The antibody covers a mixed patch of UPF0235 protein ENP96_06665, a bacterial protein: exposed faces of several strands, the loops that join them, and one side of a helix near the end of the chain. Greasy side chains make up much of this patch, with an arginine, a lysine, a histidine and some aspartates set among them. No laboratory measurement stands behind this account; the structures and all effects on binding are computed by models.

Target sequence: MAPRVPQSRSETIRLAIRVQPGAAKNEVTGYHGDALKVRLRARAQEGAANDALLRFLAELFRLPRSAIEILHGHASRDKLIAIHTQDPERVLETLQRLLPESQPLRVAPAARPPKP

Starting antibody, heavy and light variable domains: VH: EVKLVESGGGLVQPGGSLRLSCATSGFTIGDYHMAWVRQPPGKALEWLAFILNKGFGGTTDYSASVKGRFTISRDNSQSILYLQMNTLRAEDSATYYCARKEGIFSPIDYWGQGTLVTVSA VL: QVLMTQTPLSLPVSLGDQASISCRSSQSLLGALGNYNLEWYLQKPGQSPKLLIYKATNRASGVPDRFSGSGSGTDFTLKISRVEAEDLGVYYCFQGWELIGTFGGGTKLEIK

This is the structural model for those sequences.
């Protein structure tokens, strides 16, 4: 039996998303409740919208498409997404940079850990 | 005024079944996520089951302790949340609370008063 | 599966004392929007639980400002600046980071 070697930890970030299909471009536009609002060019058809969302998120986070998974809401505009990554801080920083100065829709900040 | 009222608790033998009801009022039940939480006498709270709002297709999920034995469901037209409990065990003895959440990552904003289930030979 | 460890299990105080309750999670509770998915609930004797604090630091409506939540990552604290008789009961932390969340074991705040 081969000796056990320490492995890089893969972590999961869970993200609630409200999808708006049929838009002019793919973009993160702000909040809808406690979820990110995402516009997609894809048609409102379930398979096309889901595929477009997964491709958009994979490109956005520079992850393989297999790292992005719809956990719930396959037939719904409201989706729960899992992002599997070995670098969760990079994903979170990307999301923070994409959240523009549309401050009234953001959840009030908790005490955040200082970035190293 | 938001209200959650549980009923259907009682004494049941091991291996038996019960169906708990949570009558809701003051909101449209299908617009919210709903949950069941239990508390054995003198012990900690345990999150058991979750049903997502209509926007998420009403999907359900369960803790490992009850998966396969308990079923959460709701009747949107009557505004009732259910917990069907099968194959009951002594460790299922608890007060059962119904709970409401606005969003997946939102806190529980309303709890019912609870209904007591006692599983005893 | 995220484990929640709450300390102390029992906290005897005199009225007017400051009280501090600790909650530690087995992994970070940082959410995608930069907040922490940690909540505090109070269960008074014979009652159902009530929300005190959400997103680690925000007081729920009607909660007095003597209650404050703090912490980050895996370590969180609930403080009561001046304990009153109405504050007695069992305090629970809760992680809402997963769909099936987890409560801490509880801290009983009681008068000595």
């Amino acid at each position: 039996m081969a000796p056990r070697v320490p492995q890089s930890r893969s972590e999961t970030i869970r993200l609630a998303i409200r999808v708006q299909p049929g838009a002019a471009k793919n973009e993160v536009t702000g909040y809808h409740g406690d979820a990110l609002k995402v516009r997609l060019r894809a048609r409102a058809q379930e398979g096309a919208a889901n595929d477009a969302l997964l491709r958009f998120l994979a490109e956005l986070f520079r992850l393989p498409r297999s790292a992005i998974e719809i956990l719930h809401g396959h037939a719904s505009r409201d989706k729960l997404i899992a992002i599997h990554t070995q670098d969760p801080e990079r994903v979170l920083e990307t999301l923070q940079r994409l959240l523009p100065e549309s401050q009234p829709l953001r959840v009030a900040p908790a005490a955040r850990p200082p970035k190293p | 005024e938001v209200k959650l009222v549980e009923s259907g608790g009682g004494l049941v033998q091991p291996g038996g079944s019960l169906r708990l009801s949570c009558a809701t009022s003051g909101f449209t039940i299908g617009d919210y996520h709903m949950a069941w939480v239990r508390q054995p006498p003198g012990k900690a709270l345990e999150w058991l089951a979750f049903i997502l709002n209509k926007g998420f297709g009403g999907t359900t999920d369960y803790s490992a302790s009850v998966k396969g034995r308990f079923t959460i469901s709701r009747d949107n037209s009557q505004s009732i949340l259910y917990l069907q409990m099968n194959t009951l065990r002594a460790e299922d003895s608890a007060t059962y609370y119904c709970a409401r959440k606005e969003g997946i990552f939102s806190p529980i904003d309303y709890w019912g008063q609870g209904t007591l289930v006692t599983v005893s030979a | 599966q995220v484990l929640m460890t709450q300390t102390p299990l029992s906290l005897p105080v005199s009225l007017g004392d400051q009280a501090s309750i600790s909650c530690r999670s087995s992994q970070s509770l940082l959410g995608a929007l930069g907040n922490y998915n940690l909540e505090w609930y109070l269960q008074k004797p014979g009652q159902s639980p009530k929300l005190l604090i959400y997103k680690a630091t925000n007081r729920a409506s009607g909660v007095p400002d003597r209650f404050s939540g703090s912490g980050s990552g895996t370590d969180f604290t609930l403080k009561i600046s001046r304990v009153e008789a109405e504050d007695l009961g069992v305090y629970y932390c809760f992680q809402g980071w997963e769909l099936i969340g987890t409560f801490g074991g509880g801290t009983k705040l009681e008068i000595k």

Residues are numbered sequentially along each chain, not by an antibody scheme. In the starting model, the heavy chain places Leu52 and Phe56 from its second CDR over target His72, with Phe56 also reaching Asp78, Lys79 and Leu80. The backbone of heavy Gly55 hydrogen-bonds to target Ser76. In the third heavy CDR, Ile104 and Phe105 both lie against Leu80 and hydrogen-bond through their backbones to Asp34, and Phe105 also covers Arg14 and Ala16. From the light chain, Leu30 meets target Leu92, Ala32 meets Leu15, Leu33 meets Tyr31, Trp97 meets Thr12, and Leu99 meets His72 and Leu80. This is the first working design.

The first mutant carries light Tyr36Asn, a mutation in the first light CDR. It is expected to be a weaker binder than the working design. Tyr36 has no lasting contact with the target, and the asparagine version has no reliably modelled placement. The contacts therefore do not explain the loss, and the working design is unchanged.

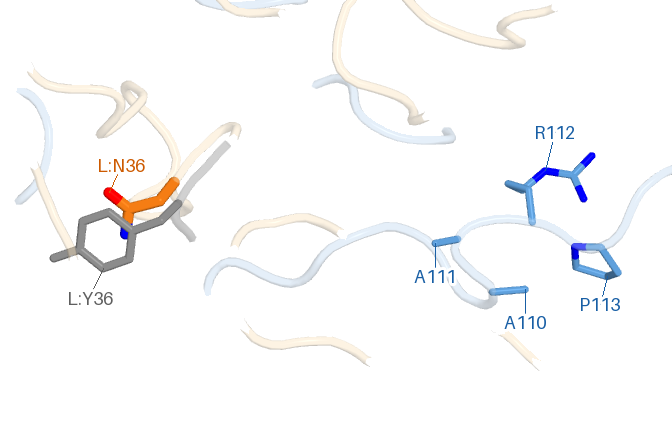
Light Tyr36Asn near target residues Ala110, Ala111, Arg112 and Pro113, with the old side chain in gray, the new one in orange and the target in blue. Each close-up shows one of several predicted models, with close polar atoms joined by dashes; only those that persist from model to model count as bonds in the text.

The next mutant, light Leu33Ala, also alters the first light CDR. This mutation is expected to reduce affinity, so Leu33 stays. Leucine sits against target Tyr31 in the working design, whereas the model does not settle on a position for the alanine. A likely reason is size: alanine has much less nonpolar surface to offer the tyrosine.

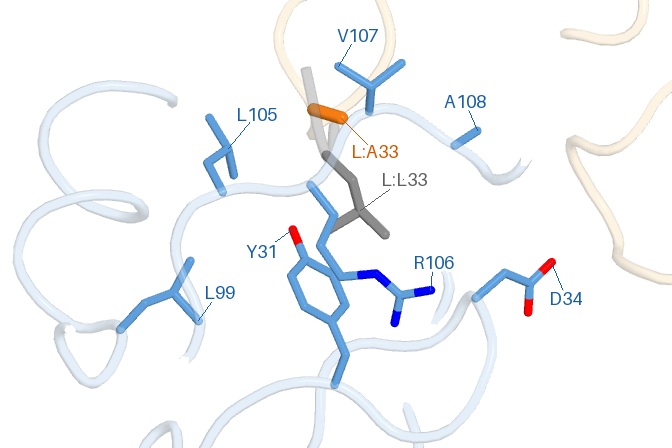
Light Leu33Ala, shown with target residues Tyr31, Asp34, Leu105 and Val107.

Heavy Phe56Asp changes the second heavy CDR, and the mutant is expected to be a weaker binder. Phe56 covers His72, Asp78, Lys79 and Leu80 on the target. No dependable pose emerges for Asp56, so its own contacts cannot be read. It may be that a small, charged side chain is a poor replacement for the broad nonpolar ring, particularly beside Leu80. Phe56 is kept.

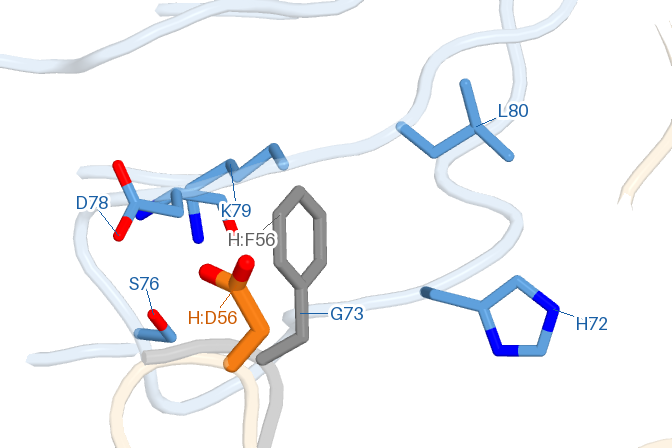
Heavy Phe56Asp, with the variant laid onto the earlier design's pose, near target residues His72, Asp78, Lys79 and Leu80.

Two mutations come together in heavy Phe56Leu/light Leu33Arg. Compared with the working design, this mutant too is expected to bind more weakly. The starting contacts are those already described: Phe56 on the His72 to Leu80 surface, and Leu33 on Tyr31. Neither replacement is placed with confidence. Leucine remains nonpolar but lacks an aromatic ring, while arginine brings charge to a spot held by a greasy side chain; either change could contribute, and the pair cannot be separated. Neither mutation is carried forward.

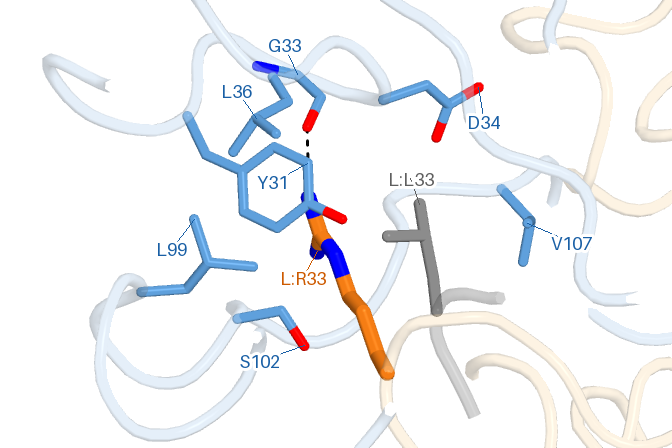
Light Leu33Arg beside target residues Tyr31, Asp34, Leu36 and Val107.

Heavy Thr59Glu/light Thr57Val pairs a mutation in the second heavy CDR with one in the second light CDR. The mutant is expected to be a much stronger binder, and both mutations enter the working design. Thr59 only grazes target His72. Glu59 lies against that histidine, hydrogen-bonds to it, and uses its side chain to hydrogen-bond to the backbone of Gly73. The antibody also shifts on the target, and heavy Phe50 now touches His72. On the light chain, Thr57 has a marginal contact with Pro109, and Val57 has no steady one. The longer, acidic glutamate probably explains much of the gain, since it can reach polar partners that threonine does not, but the two mutations are not tested apart.

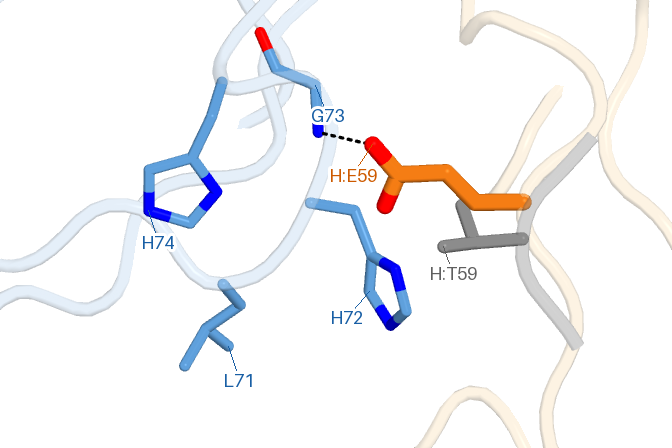
Heavy Thr59Glu with target residues His72, Gly73 and His74.

In the first light CDR, Gly34Phe leaves predicted affinity about where it was. The glycine makes only slight contact with target Leu92 and Leu105. Phenylalanine spreads over Leu92, Gln96, Leu105 and Val107, and the pose shifts. The model shows more contact without a matching gain in predicted binding, and the contacts do not say what offsets it. Gly34 remains in the working design.

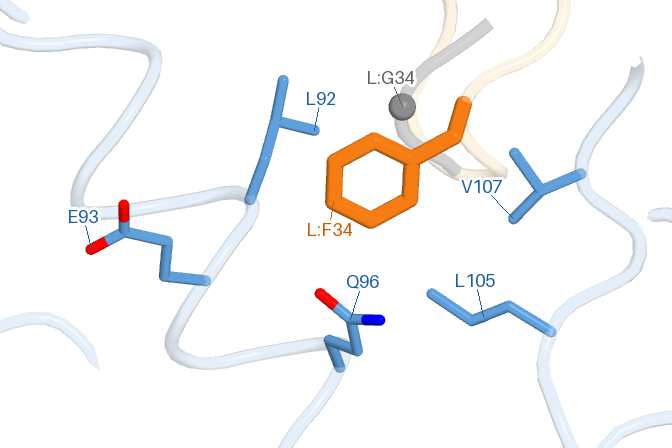
Light Gly34Phe near target residues Leu92, Gln96, Leu105 and Val107.

Heavy Phe105Lys, in the third heavy CDR, is expected to reduce affinity sharply. In the current pose Phe105 rests on target Arg14, Leu15, Asp34 and Leu80, and its backbone hydrogen-bonds to Asp34. The model gives no trustworthy position for Lys105. A plausible reason is that a positive charge suits the nonpolar surface of Leu15 and Leu80 poorly, and it would also sit near the like charge of Arg14. Phe105 stays.

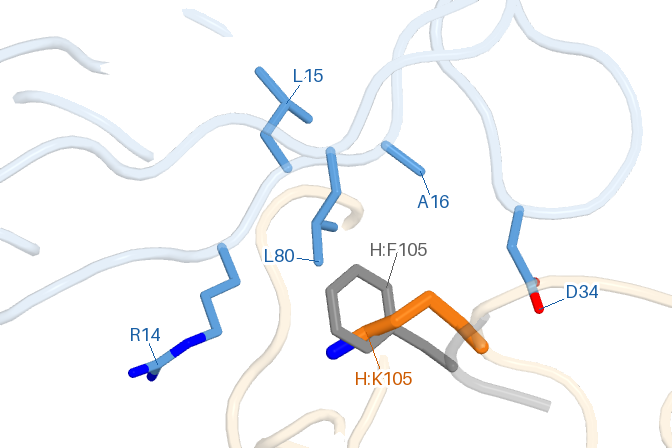
Heavy Phe105Lys among target residues Arg14, Leu15, Asp34 and Leu80.

Heavy Gly57Asp/Glu59Thr places two mutations in the second heavy CDR, the second of them restoring the original threonine. This mutant is expected to be a weaker binder than the working design. Gly57 touches Ser76 only lightly, and Asp57 does no more with Ala75. Thr59 still meets His72 but has neither the hydrogen bond to that residue nor the one to the backbone of Gly73. The pose moves, and heavy Phe50 and Leu52 lose their contacts with His72. The shorter threonine probably cannot replace what glutamate does here, although Asp57 may share the blame. Gly57 and Glu59 are retained.

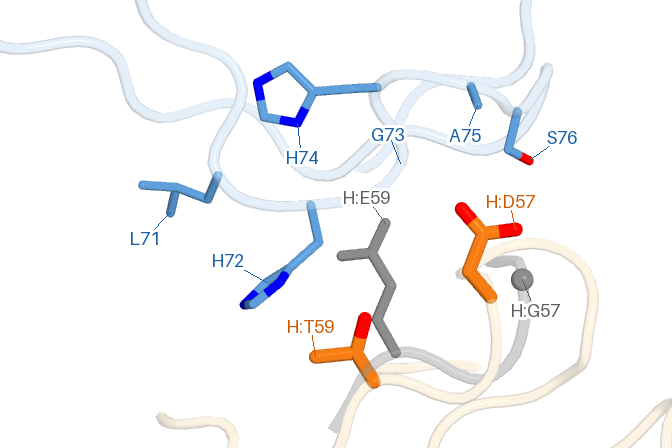
Heavy Gly57Asp and Glu59Thr near target residues His72, Gly73, Ala75 and Ser76.

The mutant heavy Phe56His/Ile108Met joins a mutation in the second heavy CDR to one in the third. Together they are expected to weaken binding greatly. Phe56 still covers His72, Asp78, Lys79 and Leu80 in the working design, while Ile108 has no steady target contact. Neither new side chain is confidently placed. Histidine is aromatic but smaller and more polar than phenylalanine, which may cost contact with the greasy part of this surface; the share due to Met108 is unknown. The working design keeps Phe56 and Ile108.

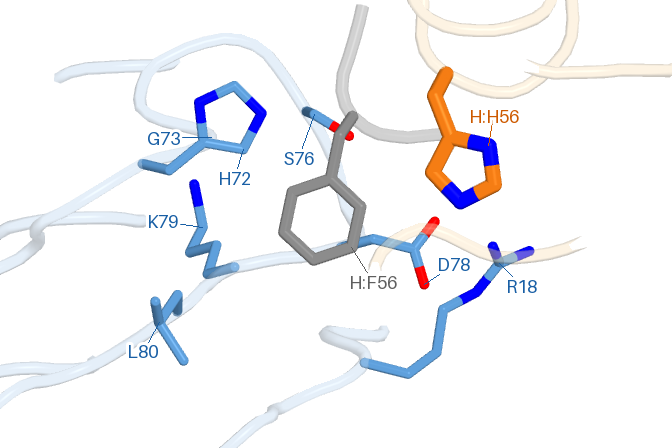
Heavy Phe56His with target residues His72, Asp78, Lys79 and Leu80.

With heavy Phe105Trp, another aromatic residue takes the central position in the third heavy CDR. The mutant is expected to be a weaker binder. Trp105 keeps its contacts with Arg14 and Leu80 but loses those with Leu15 and Asp34, along with the backbone hydrogen bond to Asp34. The bulkier ring system perhaps fits less well in the space that phenylalanine fills. Phe105 is retained.

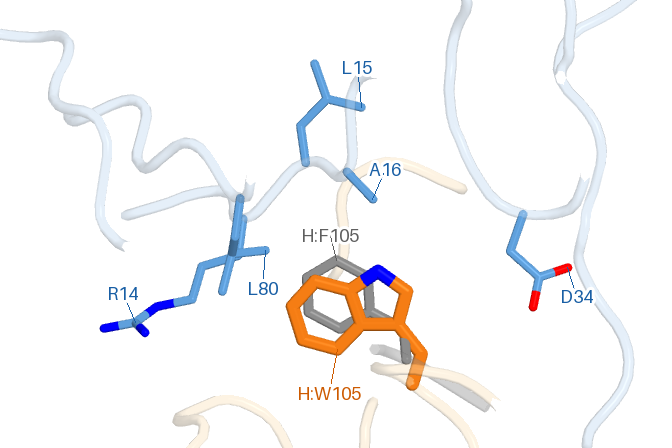
Heavy Phe105Trp against target residues Arg14, Leu15, Asp34 and Leu80.

Light Gly31Leu, a single mutation in the first light CDR, is expected to enhance affinity by a large margin, and it joins the working design. Gly31 barely reaches target Leu92; Leu31 instead lies against Arg14. Nearby, light Leu30 gains contact with Ile13, light Ala32 forms a backbone-to-backbone hydrogen bond with Arg14, and heavy Phe105 reaches Ala16. Leucine supplies nonpolar bulk that glycine lacks, which may help this stretch of the loop settle against the strand.

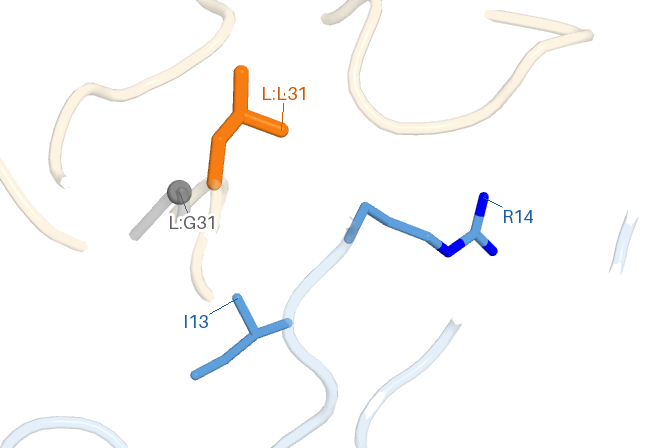
Light Gly31Leu beside target residues Ile13 and Arg14.

Heavy Phe56Tyr/light Leu31Gly combines a new aromatic residue with a return to glycine. The mutant is expected to be a much weaker binder than the working design. Tyr56 touches the same four target residues as Phe56: His72, Asp78, Lys79 and Leu80. Gly31, however, gives up the contact with Arg14 and again only brushes Leu92. Light Leu30 loses Ile13, and heavy Phe105 loses Ala16 and Asp34. Loss of the leucine's bulk is the likelier cause, given the large effect of Gly31Leu alone, but a cost from the tyrosine cannot be excluded. Phe56 and Leu31 stay.

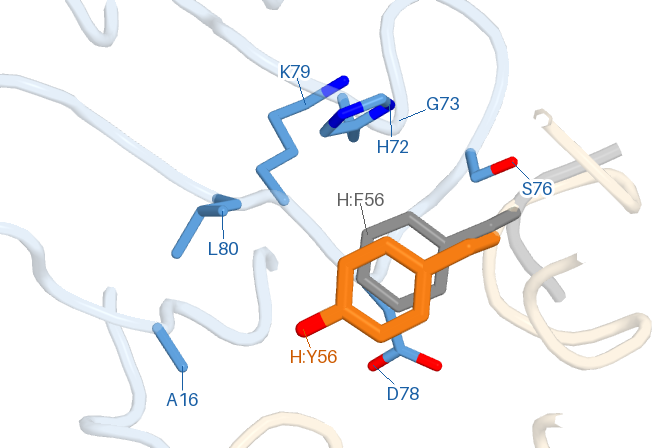
Heavy Phe56Tyr over target residues His72, Asp78, Lys79 and Leu80.

Light Val57Ile, in the second light CDR, makes almost no difference to predicted affinity. Neither valine nor isoleucine has a steady contact with the target, which fits the flat result: one nonpolar side chain replaces another away from the main contacts. Val57 is kept.

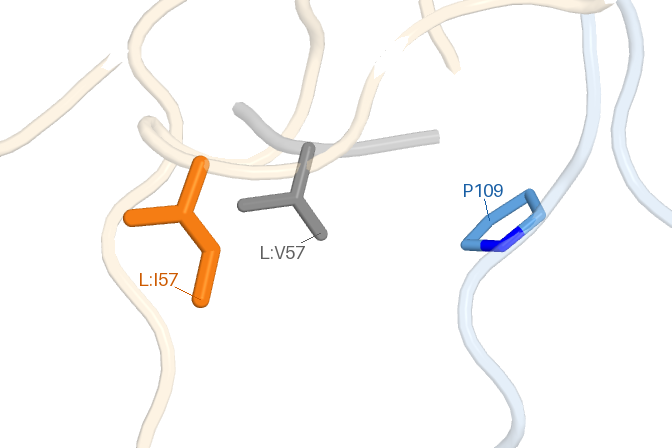
Light Val57Ile near target residue Pro109.

Light Trp97Gln/Glu98Trp changes two neighbors in the third light CDR. This mutant is expected to bind far more weakly. Trp97 covers Thr12 and Arg14 and hydrogen-bonds to Arg14 through its backbone. Gln97 keeps to Arg14, with a hydrogen bond, but loses Thr12. Glu98 barely meets Arg14, whereas Trp98 lies on His72 and Leu80. At the same time heavy Phe56 loses His72 and light Leu99 loses Leu80, so the large new side chain may be displacing contacts already there. The two mutations cannot be judged separately, and neither is adopted.

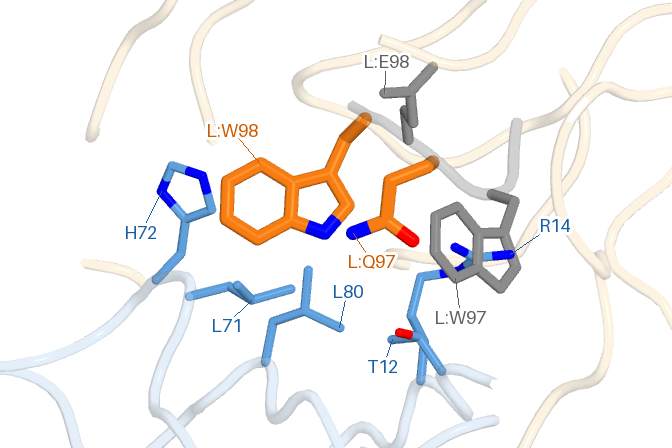
Light Trp97Gln and Glu98Trp with target residues Thr12, Arg14, His72 and Leu80.

The best design is therefore the starting antibody with heavy Thr59Glu, light Thr57Val and light Gly31Leu, and it is expected to be a much stronger binder than the start.

Sequence of the best design: VH: EVKLVESGGGLVQPGGSLRLSCATSGFTIGDYHMAWVRQPPGKALEWLAFILNKGFGGETDYSASVKGRFTISRDNSQSILYLQMNTLRAEDSATYYCARKEGIFSPIDYWGQGTLVTVSA VL: QVLMTQTPLSLPVSLGDQASISCRSSQSLLLALGNYNLEWYLQKPGQSPKLLIYKAVNRASGVPDRFSGSGSGTDFTLKISRVEAEDLGVYYCFQGWELIGTFGGGTKLEIK

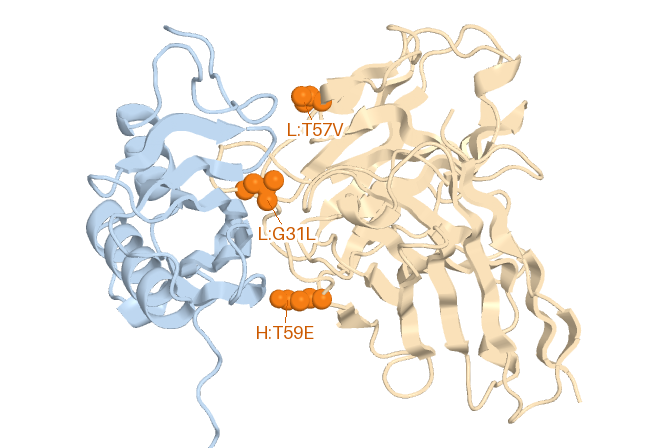
The whole complex, with the target in pale blue, the antibody in pale orange, and the side chains that differ from the start as orange spheres.

The predictions favor a binder that meets this target with a mostly nonpolar core and a few well-placed polar contacts. Heavy position 105 favors phenylalanine over Arg14, Leu15, Ala16, Asp34 and Leu80; lysine and tryptophan are both predicted to be worse. Heavy position 56 also favors phenylalanine, on His72, Asp78, Lys79 and Leu80. Aspartate alone is predicted to weaken binding there, while leucine, histidine and tyrosine appear only in weaker pairs, so their own effects stay uncertain.

Beside His72 and Gly73, heavy position 59 seems to want a side chain long enough to hydrogen-bond, and glutamate fits that need, though both comparisons with threonine include a second mutation. On the light chain, position 31 favors leucine over glycine against Arg14, the clearest single gain. Position 33 favors leucine near Tyr31; alanine is predicted to be weaker, and arginine is doubtful. Trp97 and Glu98 are best left together, since only their joint replacement is modelled. Light position 57 tolerates either valine or isoleucine, and added bulk at position 34 brings contact but no predicted benefit. Light Tyr36 is also better kept, for reasons the contacts do not reveal. Above all, the predictions advise against trimming or charging the greasy side chains at the center of the interface, and against counting new contacts as proof of tighter binding.